Variants of an antibody Fv against small ribosomal subunit protein uS8

The target was small ribosomal subunit protein uS8: MTMTDPIADFLTRLRNANSAYHDEVTLPHSKLKANIAEILKREGYISDYRTEDARVGKSLVVQLKYGPSRERSIAGLRRVSKPGLRVYAKSTNLPRVLGGLGVAIISTSSGLLTDRQAARQGVGGEVLAYVW

The starting Fv, numbered sequentially along its heavy (H:) and light (L:) chains, was: VH: QVQLVQSGAEVKKPGSSVKVSCKASGYTSDEYAISWVRQAPGQGLEWIGGIFLGYDITNYNAKFQGRVTITVDKSTTTAYMELSSLRSEDTAVYFCARHSIFMGDEDDYVWGQGTTVTVSS VL: DIQMTQSPSSLSASVGDRVTITCKASQSIYSWLAWYQQKPGKAPKFLIYAASSRASGVPDRFSGSGSGTDFTLTISSLQPEDFATYFCQQYYSTSYTFGQGTKLEIK

Predicted starting complex, target first:
Amino acid sequence: MTMTDPIADFLTRLRNANSAYHDEVTLPHSKLKANIAEILKREGYISDYRTEDARVGKSLVVQLKYGPSRERSIAGLRRVSKPGLRVYAKSTNLPRVLGGLGVAIISTSSGLLTDRQAARQGVGGEVLAYVW
Amino acid sequence: QVQLVQSGAEVKKPGSSVKVSCKASGYTSDEYAISWVRQAPGQGLEWIGGIFLGYDITNYNAKFQGRVTITVDKSTTTAYMELSSLRSEDTAVYFCARHSIFMGDEDDYVWGQGTTVTVSS
Amino acid sequence: DIQMTQSPSSLSASVGDRVTITCKASQSIYSWLAWYQQKPGKAPKFLIYAASSRASGVPDRFSGSGSGTDFTLTISSLQPEDFATYFCQQYYSTSYTFGQGTKLEIK
């Protein structure tokens, strides 16, 4: 059975691992998932990510991030645009998560951008997810 | 259908503290926040801070950092704003508002009736 | 903090008039600007988000425009219920700020 929403699966695995205080989560690699992980790292939601060879294809390994009092760096994750119900935003109506404490991940013609990056570049696109 | 009911008016002396409550009736979820906004007599609106209903995560206006504490009691769906070291310029009407953590979702934007706090000697 | 400056501070108008209120940010906030309406003794009412998108239930006569630093709220044909104070608010930064308000009075 082919997975119908690989991004939703990725976010669910992150959410579950984060709730369980796991150090890492491992899942099948894709370029899109790795690009999402890069945004999560740069925005401070995960400590790192890497690609490893697997028995078939490659794996993406995400290192989760917790504070010294075990504060979760990821408070929440929301899949926005889904196969069968796509969500788009113009450069003039990009979403804002908690006044900028969170981020929206936007798929644009220039690649994956945060809401702030997309606004700065004057581009819109498909709203993939909210993270906060 | 959601209503926010705030505690009654308060008269306080300089140097004391005040704790205003904001009880939400009706539906709430992890994707909403309670924000606190004040309005001094004849003045504009000033955002104080806010809290996620589901996560106890707070964000404060730097002007109030160190003097304000915002909390939520999940069992009663009641948010609280406590402001300490009161000064006369803290005299204002204090509003709570429930809104989406994703700004622009108007269907879920609800205000309390306001609580007048007067600080005088 | 990002300063929000409204103009004018007050204005008088008649029913049926077209009214324009401006809001200027001290730095670019792109399009992350909201407008509120407030009547005396009442909580504010959400009117406009993302500079130009009307909130649910807001009449078509209210329109917003602008991006960057300069923003405008327009009421195309003023109604009796529109006499109120109007505030802009930026939500670009985590330290939200409001304009000082524009009081719209009946002539």

All structures and binding effects here were computed rather than measured, so each is a prediction.

The first round made the swap H:Ile101→Leu. The isoleucine, in CDR-H3, lay against target Leu98 and Trp132 and shared a backbone hydrogen bond with Leu98 (target residues carry no prefix). The swap was predicted to make a tighter binder, which became the working design. Leucine kept the Leu98 interactions but lost Trp132, while the L:Tyr92 backbone gained a hydrogen bond to Arg116. The local contacts did not explain the gain.

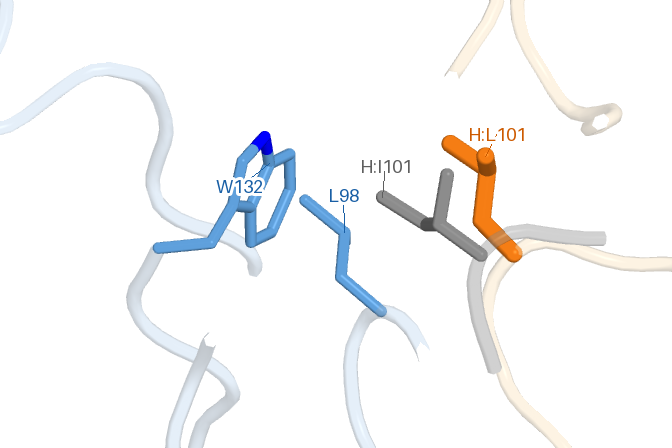
H:Ile101→Leu beside Leu98 and Trp132, with the old side chain gray, the new one orange and target residues blue. Only one of the repeated predictions is pictured each time, with dashes for its possible hydrogen bonds; a bond that most other predictions lack is treated as absent in the text.

Round two altered the binder by L:Ser53→Asn and L:Thr94→Ser. The serine, in CDR-L2, had grazed Asn93, and the threonine, in CDR-L3, had rested on Gly100 and Leu101. The modelled grip tightened, and both swaps were kept. L:Asn53 hydrogen-bonded to Asn93, and L:Ser94 formed a backbone hydrogen bond with Gly99. Either the longer polar reach at L:53 or reduced bulk at L:94 could have helped.

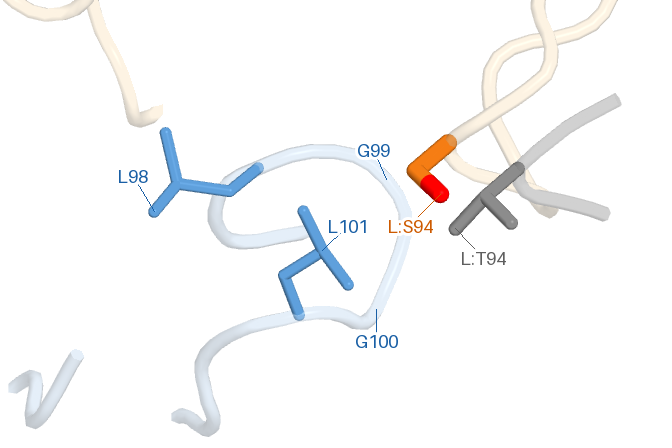
L:Thr94→Ser beside the target loop from Leu98 to Leu101.

Round three paired H:Tyr55→Phe in CDR-H2 with L:Tyr91→Leu in CDR-L3. The first tyrosine touched Ala75 and Trp132, and the second Arg96. With these swaps, predicted affinity fell steeply, and the working design stood. No reliable complex could be modelled, so the cost of losing a hydroxyl at one site could not be separated from that of losing a ring at the other.

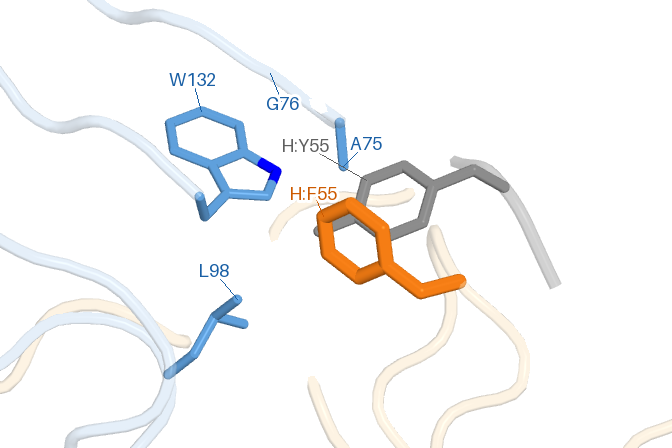
H:Tyr55→Phe with Ala75, Gly76, Leu98 and Trp132.

Round four tried L:Ser93→Arg at a CDR-L3 position that only brushed Gly99. Modelled with the target, the variant seemed a weaker binder and was set aside. The arginine grazed Arg96, and the hydrogen bonds from L:Tyr92 to Arg116 and from L:Ser94 to Gly99 disappeared. A long, positive side chain near target arginines may have unsettled its neighbours.

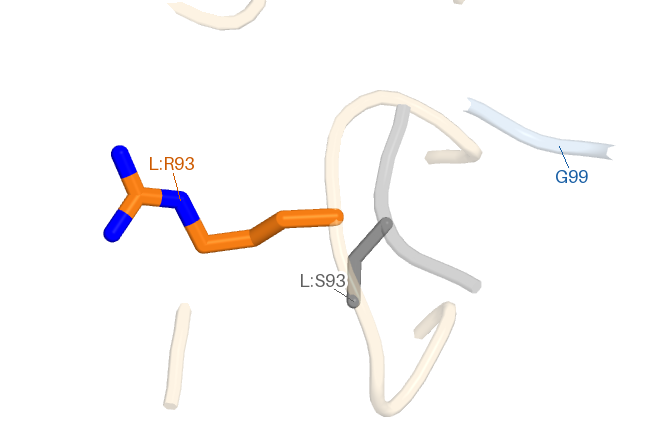
L:Ser93→Arg near Gly99.

Round five combined H:Leu101→Val, H:Asp105→Ala and L:Ser93→Asp. The leucine by then touched both Leu98 and Trp132, the aspartate had no lasting target contact, and the serine skimmed Gly99. Together the swaps gave a tighter predicted binder, and all were carried forward. Valine held Leu98 but not Trp132, alanine grazed Pro95 and Tyr130, and L:Asp93 stayed near Gly99. H:Glu106 gained a salt bridge to Arg78, while H:Tyr55 and L:Tyr96 hydrogen-bonded to the backbones of Ala75 and Leu98, respectively. Relocating a negative charge may have suited this arginine-rich surface, but no single swap could be credited.

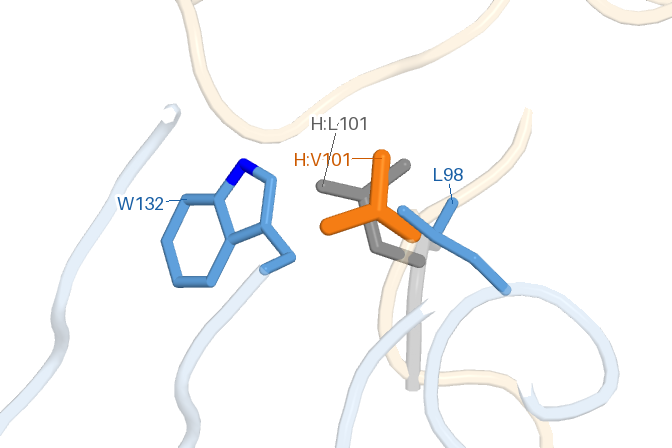
H:Leu101→Val beside Leu98 and Trp132.

In round six, L:Asp93→Ile replaced the aspartate that lightly touched Gly99. The computed grip loosened, so aspartate stayed. Isoleucine made only glancing contact with Arg96 and Gly99, and the H:Glu106 salt bridge to Arg78 was lost. Taken with the arginine variant, this suggested that the position suited a small polar residue.

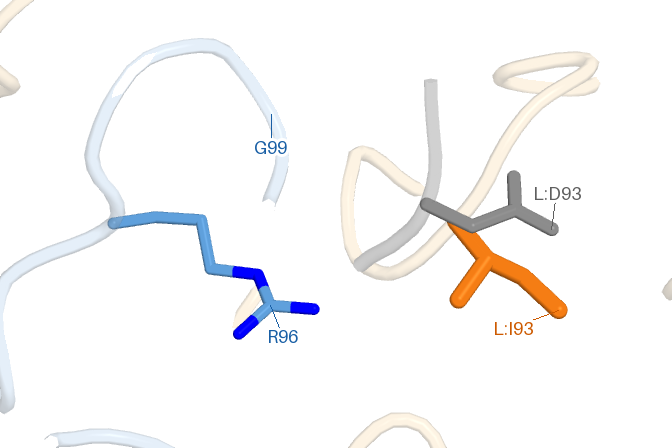
L:Asp93→Ile with Arg96 and Gly99.

Round seven introduced H:Phe102→Met and H:Gly104→Leu in CDR-H3. The phenylalanine sat among Arg78, Val97, Tyr130 and Trp132, while the glycine just reached Asn93. Predicted affinity held about level, and neither swap was adopted. Methionine lay against Pro95 and Tyr130, leucine found no stable partner, and H:Ile57 met Ala75. The new contacts may have offset those lost with the ring.

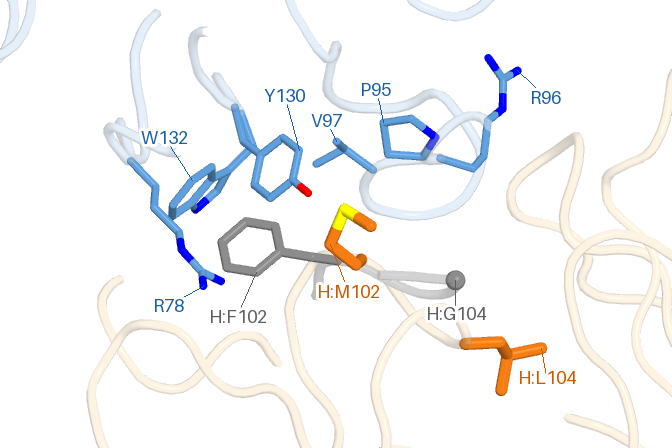
H:Phe102→Met and H:Gly104→Leu amid Arg78, Pro95, Val97, Tyr130 and Trp132.

Round eight brought together H:Tyr55→Phe, L:Trp32→Tyr and L:Asp93→Ser. The tyrosine touched Ala75 and Gly76 and bonded to the Ala75 backbone, and the aspartate brushed Gly99. The tryptophan, in CDR-L1, bonded to the Leu94 backbone and spanned Arg96, Asp115, Arg116 and Ala119. In the modelled complex this variant appeared a far weaker binder, and it was dropped. Both hydrogen bonds vanished, as did those from L:Tyr96 to Leu98 and Gly99, and L:Tyr32 reached only Leu94 and Arg96. Losing these bonds and the tryptophan's hold on the helix plausibly mattered, though each swap's share was unknown.

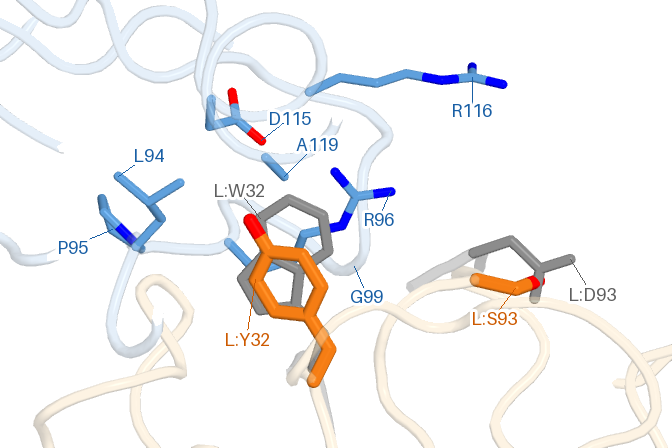
L:Trp32→Tyr and L:Asp93→Ser with Leu94, Arg96, Gly99, Asp115, Arg116 and Ala119.

Round nine tested H:Ala105→Leu, where alanine skimmed Pro95 and Tyr130. The swap was predicted to make the binder neither tighter nor looser, and alanine remained. Leucine settled against Pro95, but extra nonpolar bulk at this spot apparently offered little.

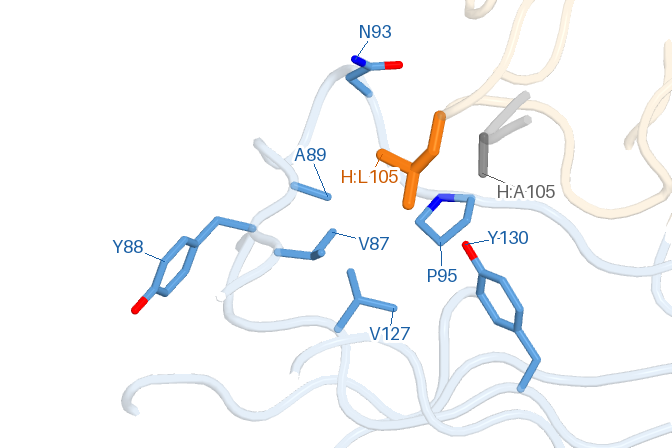
H:Ala105→Leu among target residues including Asn93, Pro95 and Tyr130.

Round ten altered the binder by H:Val101→Ile, at a valine that touched Leu98 and bonded to its backbone. The modelled grip tightened, returning the starting residue to the working design. Isoleucine preserved those interactions and also reached Trp132, perhaps through its extra carbon. That contact could not be the whole story, because leucine had beaten isoleucine in round one while losing it. The preference may have depended on the surrounding sequence.

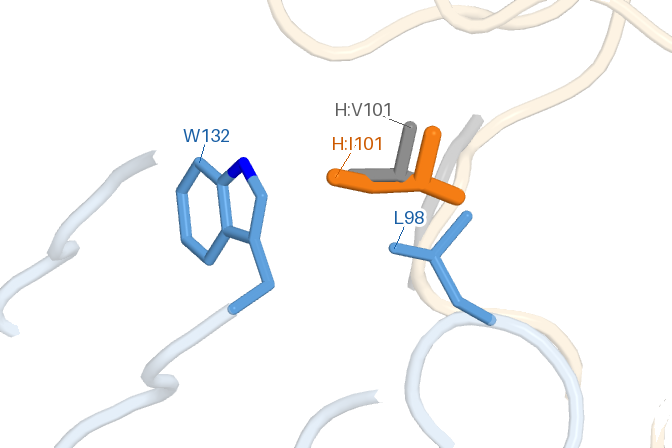
H:Val101→Ile beside Leu98 and Trp132.

Round eleven made the swaps L:Tyr30→Gly and L:Asp93→Leu. The CDR-L1 tyrosine rested on the helical residues Ala119 and Arg120, and the aspartate grazed Gly99. Expected affinity fell sharply, and the pair was discarded. The variant had no dependable placement on the target. Removing the ring from the helix and putting a larger nonpolar residue at L:93 were both possible causes.

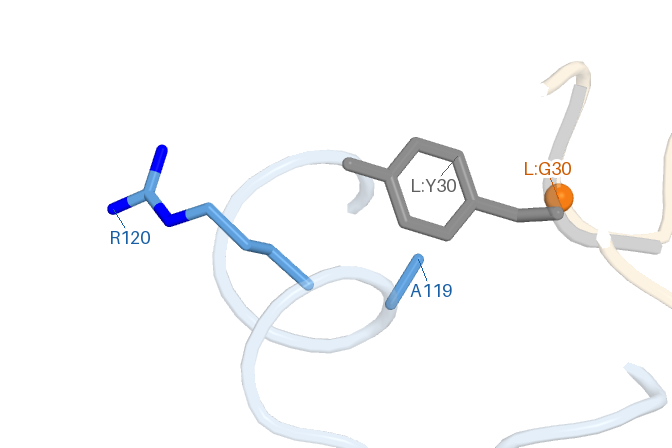
L:Tyr30→Gly near Ala119 and Arg120, with the variant laid onto the earlier design's pose.

Round twelve tried L:Tyr49→Leu, at a framework residue in marginal contact with Asn93. The modelled variant seemed about as strong a binder, and the tyrosine was retained. Leucine made no persistent target contact, and L:Tyr96 lost its hydrogen bond to Leu98. Neither lost interaction appeared essential.

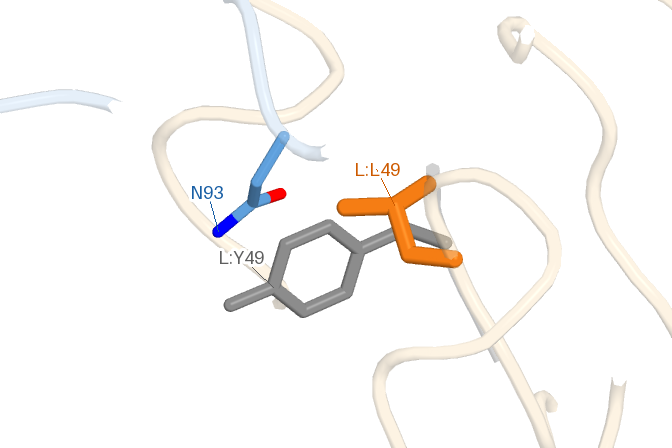
L:Tyr49→Leu near Asn93.

Round thirteen combined H:Phe52→Pro, L:Tyr91→His and L:Tyr92→Asp. The CDR-H2 phenylalanine touched Trp132, and both tyrosines lay against Arg96. L:Tyr92 also leaned on Arg116 and hydrogen-bonded to both arginines. The swaps were predicted to make a much looser binder and were not kept. With no trustworthy complex, contacts could not explain the result. Aromatic rings often pack well along arginine, so their loss may have hurt, as may proline's constraint on the backbone.

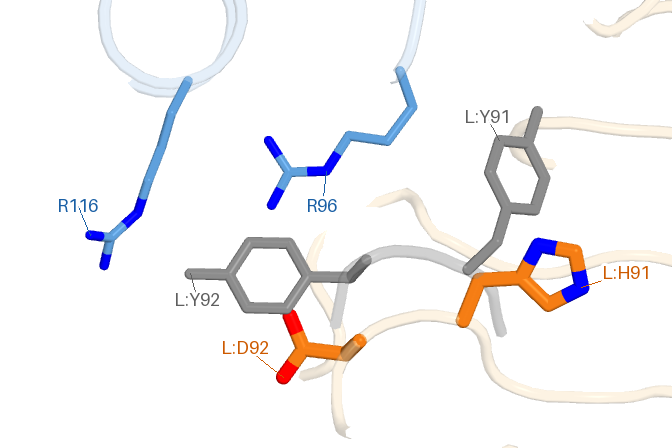
L:Tyr92→Asp and L:Tyr91→His near Arg96 and Arg116, superimposed on the earlier design's pose.

Round fourteen altered the binder by H:Asn59→Ile and L:Tyr30→Met. The CDR-H2 asparagine touched Leu101, and the tyrosine Ala119 and Arg120. The computed grip loosened greatly, leaving the working design unchanged. Both replacements kept the same partners, although L:Tyr92 no longer lay against Arg96. These modest changes did not readily account for so large a drop.

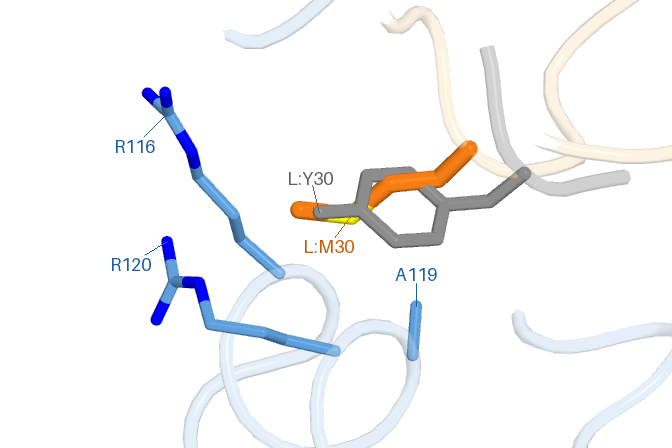
L:Tyr30→Met with Arg116, Ala119 and Arg120.

Round fifteen made the swap H:Phe52→Val, where the ring had rested on Trp132. Predicted affinity rose, and valine joined the working design. It contacted Leu98 instead, suggesting that a compact, branched side chain fitted this hydrophobic patch more comfortably than a ring.

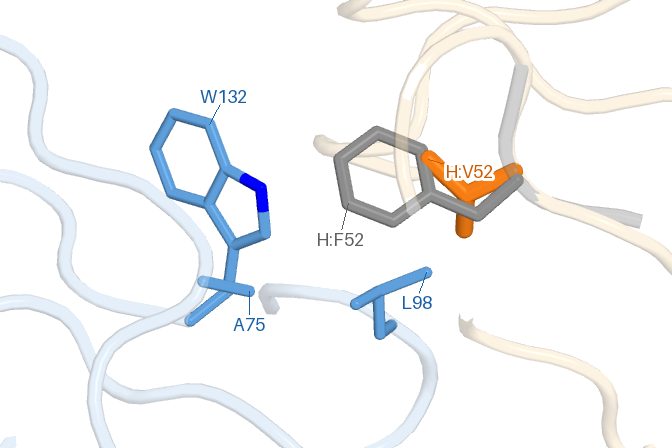
H:Phe52→Val with Ala75, Leu98 and Trp132.

Round sixteen paired H:Tyr55→Phe with L:Tyr30→Asp. The heavy-chain tyrosine touched Ala75, Gly76 and Trp132, and the light-chain one Ala119 and Arg120. Modelled on the target, the variant looked a far weaker binder and was rejected. Phenylalanine kept the same partners, whereas aspartate lost Arg120 despite its complementary charge. The helix may have favoured a broad ring over a short acid, but the missing H:55 hydroxyl could also have contributed.

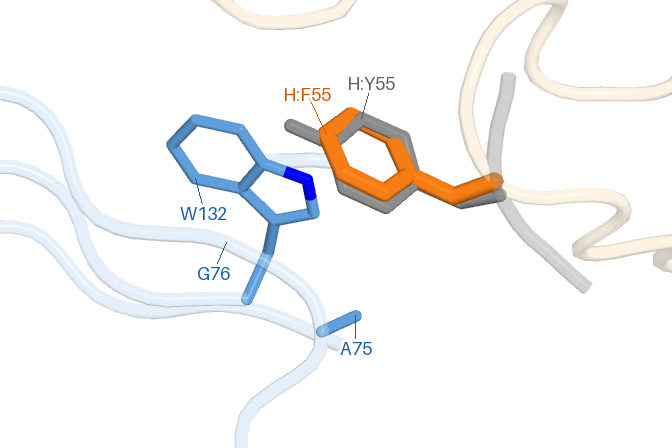
H:Tyr55→Phe beside Ala75, Gly76 and Trp132.

Round seventeen tested L:Ser94→Phe. The serine touched Leu101 and shared a backbone hydrogen bond with Gly99. The swap gave a far looser predicted binder, so serine stayed. Phenylalanine kept that bond and contacted Leu98, Gly99 and Leu101, but H:Asn59 lost Leu101 and L:Tyr96 lost its hydrogen bonds to Leu98 and Gly99. The ring probably made its contacts by crowding its neighbours.

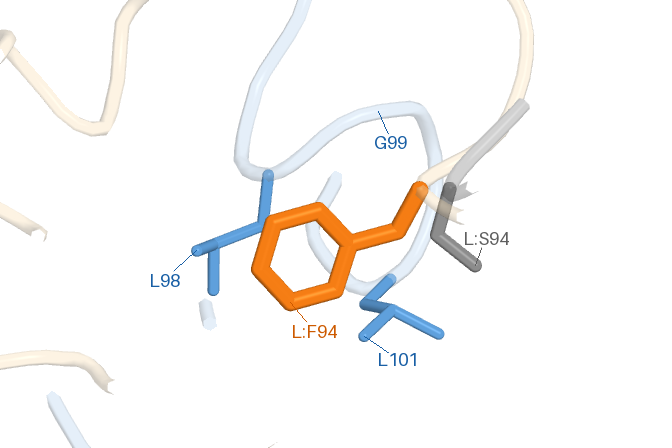
L:Ser94→Phe with Leu98, Gly99 and Leu101.

The best design overall was the working design from round fifteen: VH: QVQLVQSGAEVKKPGSSVKVSCKASGYTSDEYAISWVRQAPGQGLEWIGGIVLGYDITNYNAKFQGRVTITVDKSTTTAYMELSSLRSEDTAVYFCARHSIFMGAEDDYVWGQGTTVTVSS VL: DIQMTQSPSSLSASVGDRVTITCKASQSIYSWLAWYQQKPGKAPKFLIYAASNRASGVPDRFSGSGSGTDFTLTISSLQPEDFATYFCQQYYDSSYTFGQGTKLEIK

It differed from the start by H:Phe52→Val, H:Asp105→Ala, L:Ser53→Asn, L:Ser93→Asp and L:Thr94→Ser. Its complex was modelled with confidence, and it was predicted to bind far better than the starting Fv.

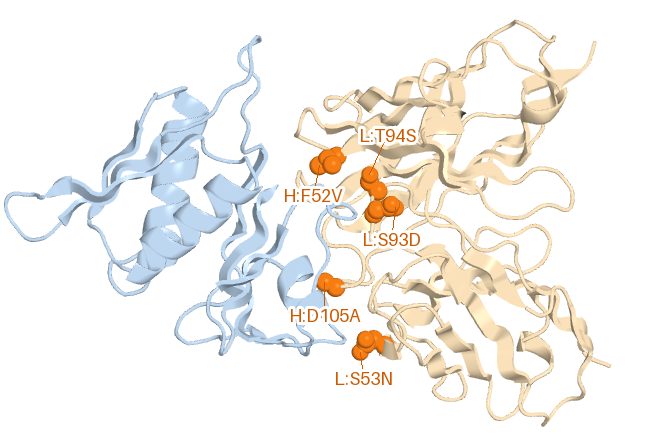
The whole final complex, with the target pale blue, the binder pale orange and side chains that differ from the start as orange spheres.

The predictions favoured a binder that held the target loop from Leu94 to Gly99 by its backbone, through hydrogen bonds from H:Ile101, H:Met103, L:Trp32, L:Ser94 and L:Tyr96. Around Leu98 and Trp132 they favoured branched aliphatic residues, with valine at H:52 and isoleucine or leucine at H:101. H:Phe102 covered the adjoining surface, though methionine was tolerated in a paired swap, and the acidic H:Glu31 and H:Glu106 formed salt bridges with Arg78.

Along Arg96 and the helix from Asp115 to Arg120, the better models kept the aromatic L:Tyr30, L:Trp32, L:Tyr91 and L:Tyr92, and they retained H:Tyr55 by Ala75. Every variant that replaced one of these was predicted to bind far worse, although none was changed alone. H:105 and L:49 were more forgiving. The clearest thing to avoid was bulk at L:93 and L:94, where the predictions favoured small polar side chains such as aspartate and serine.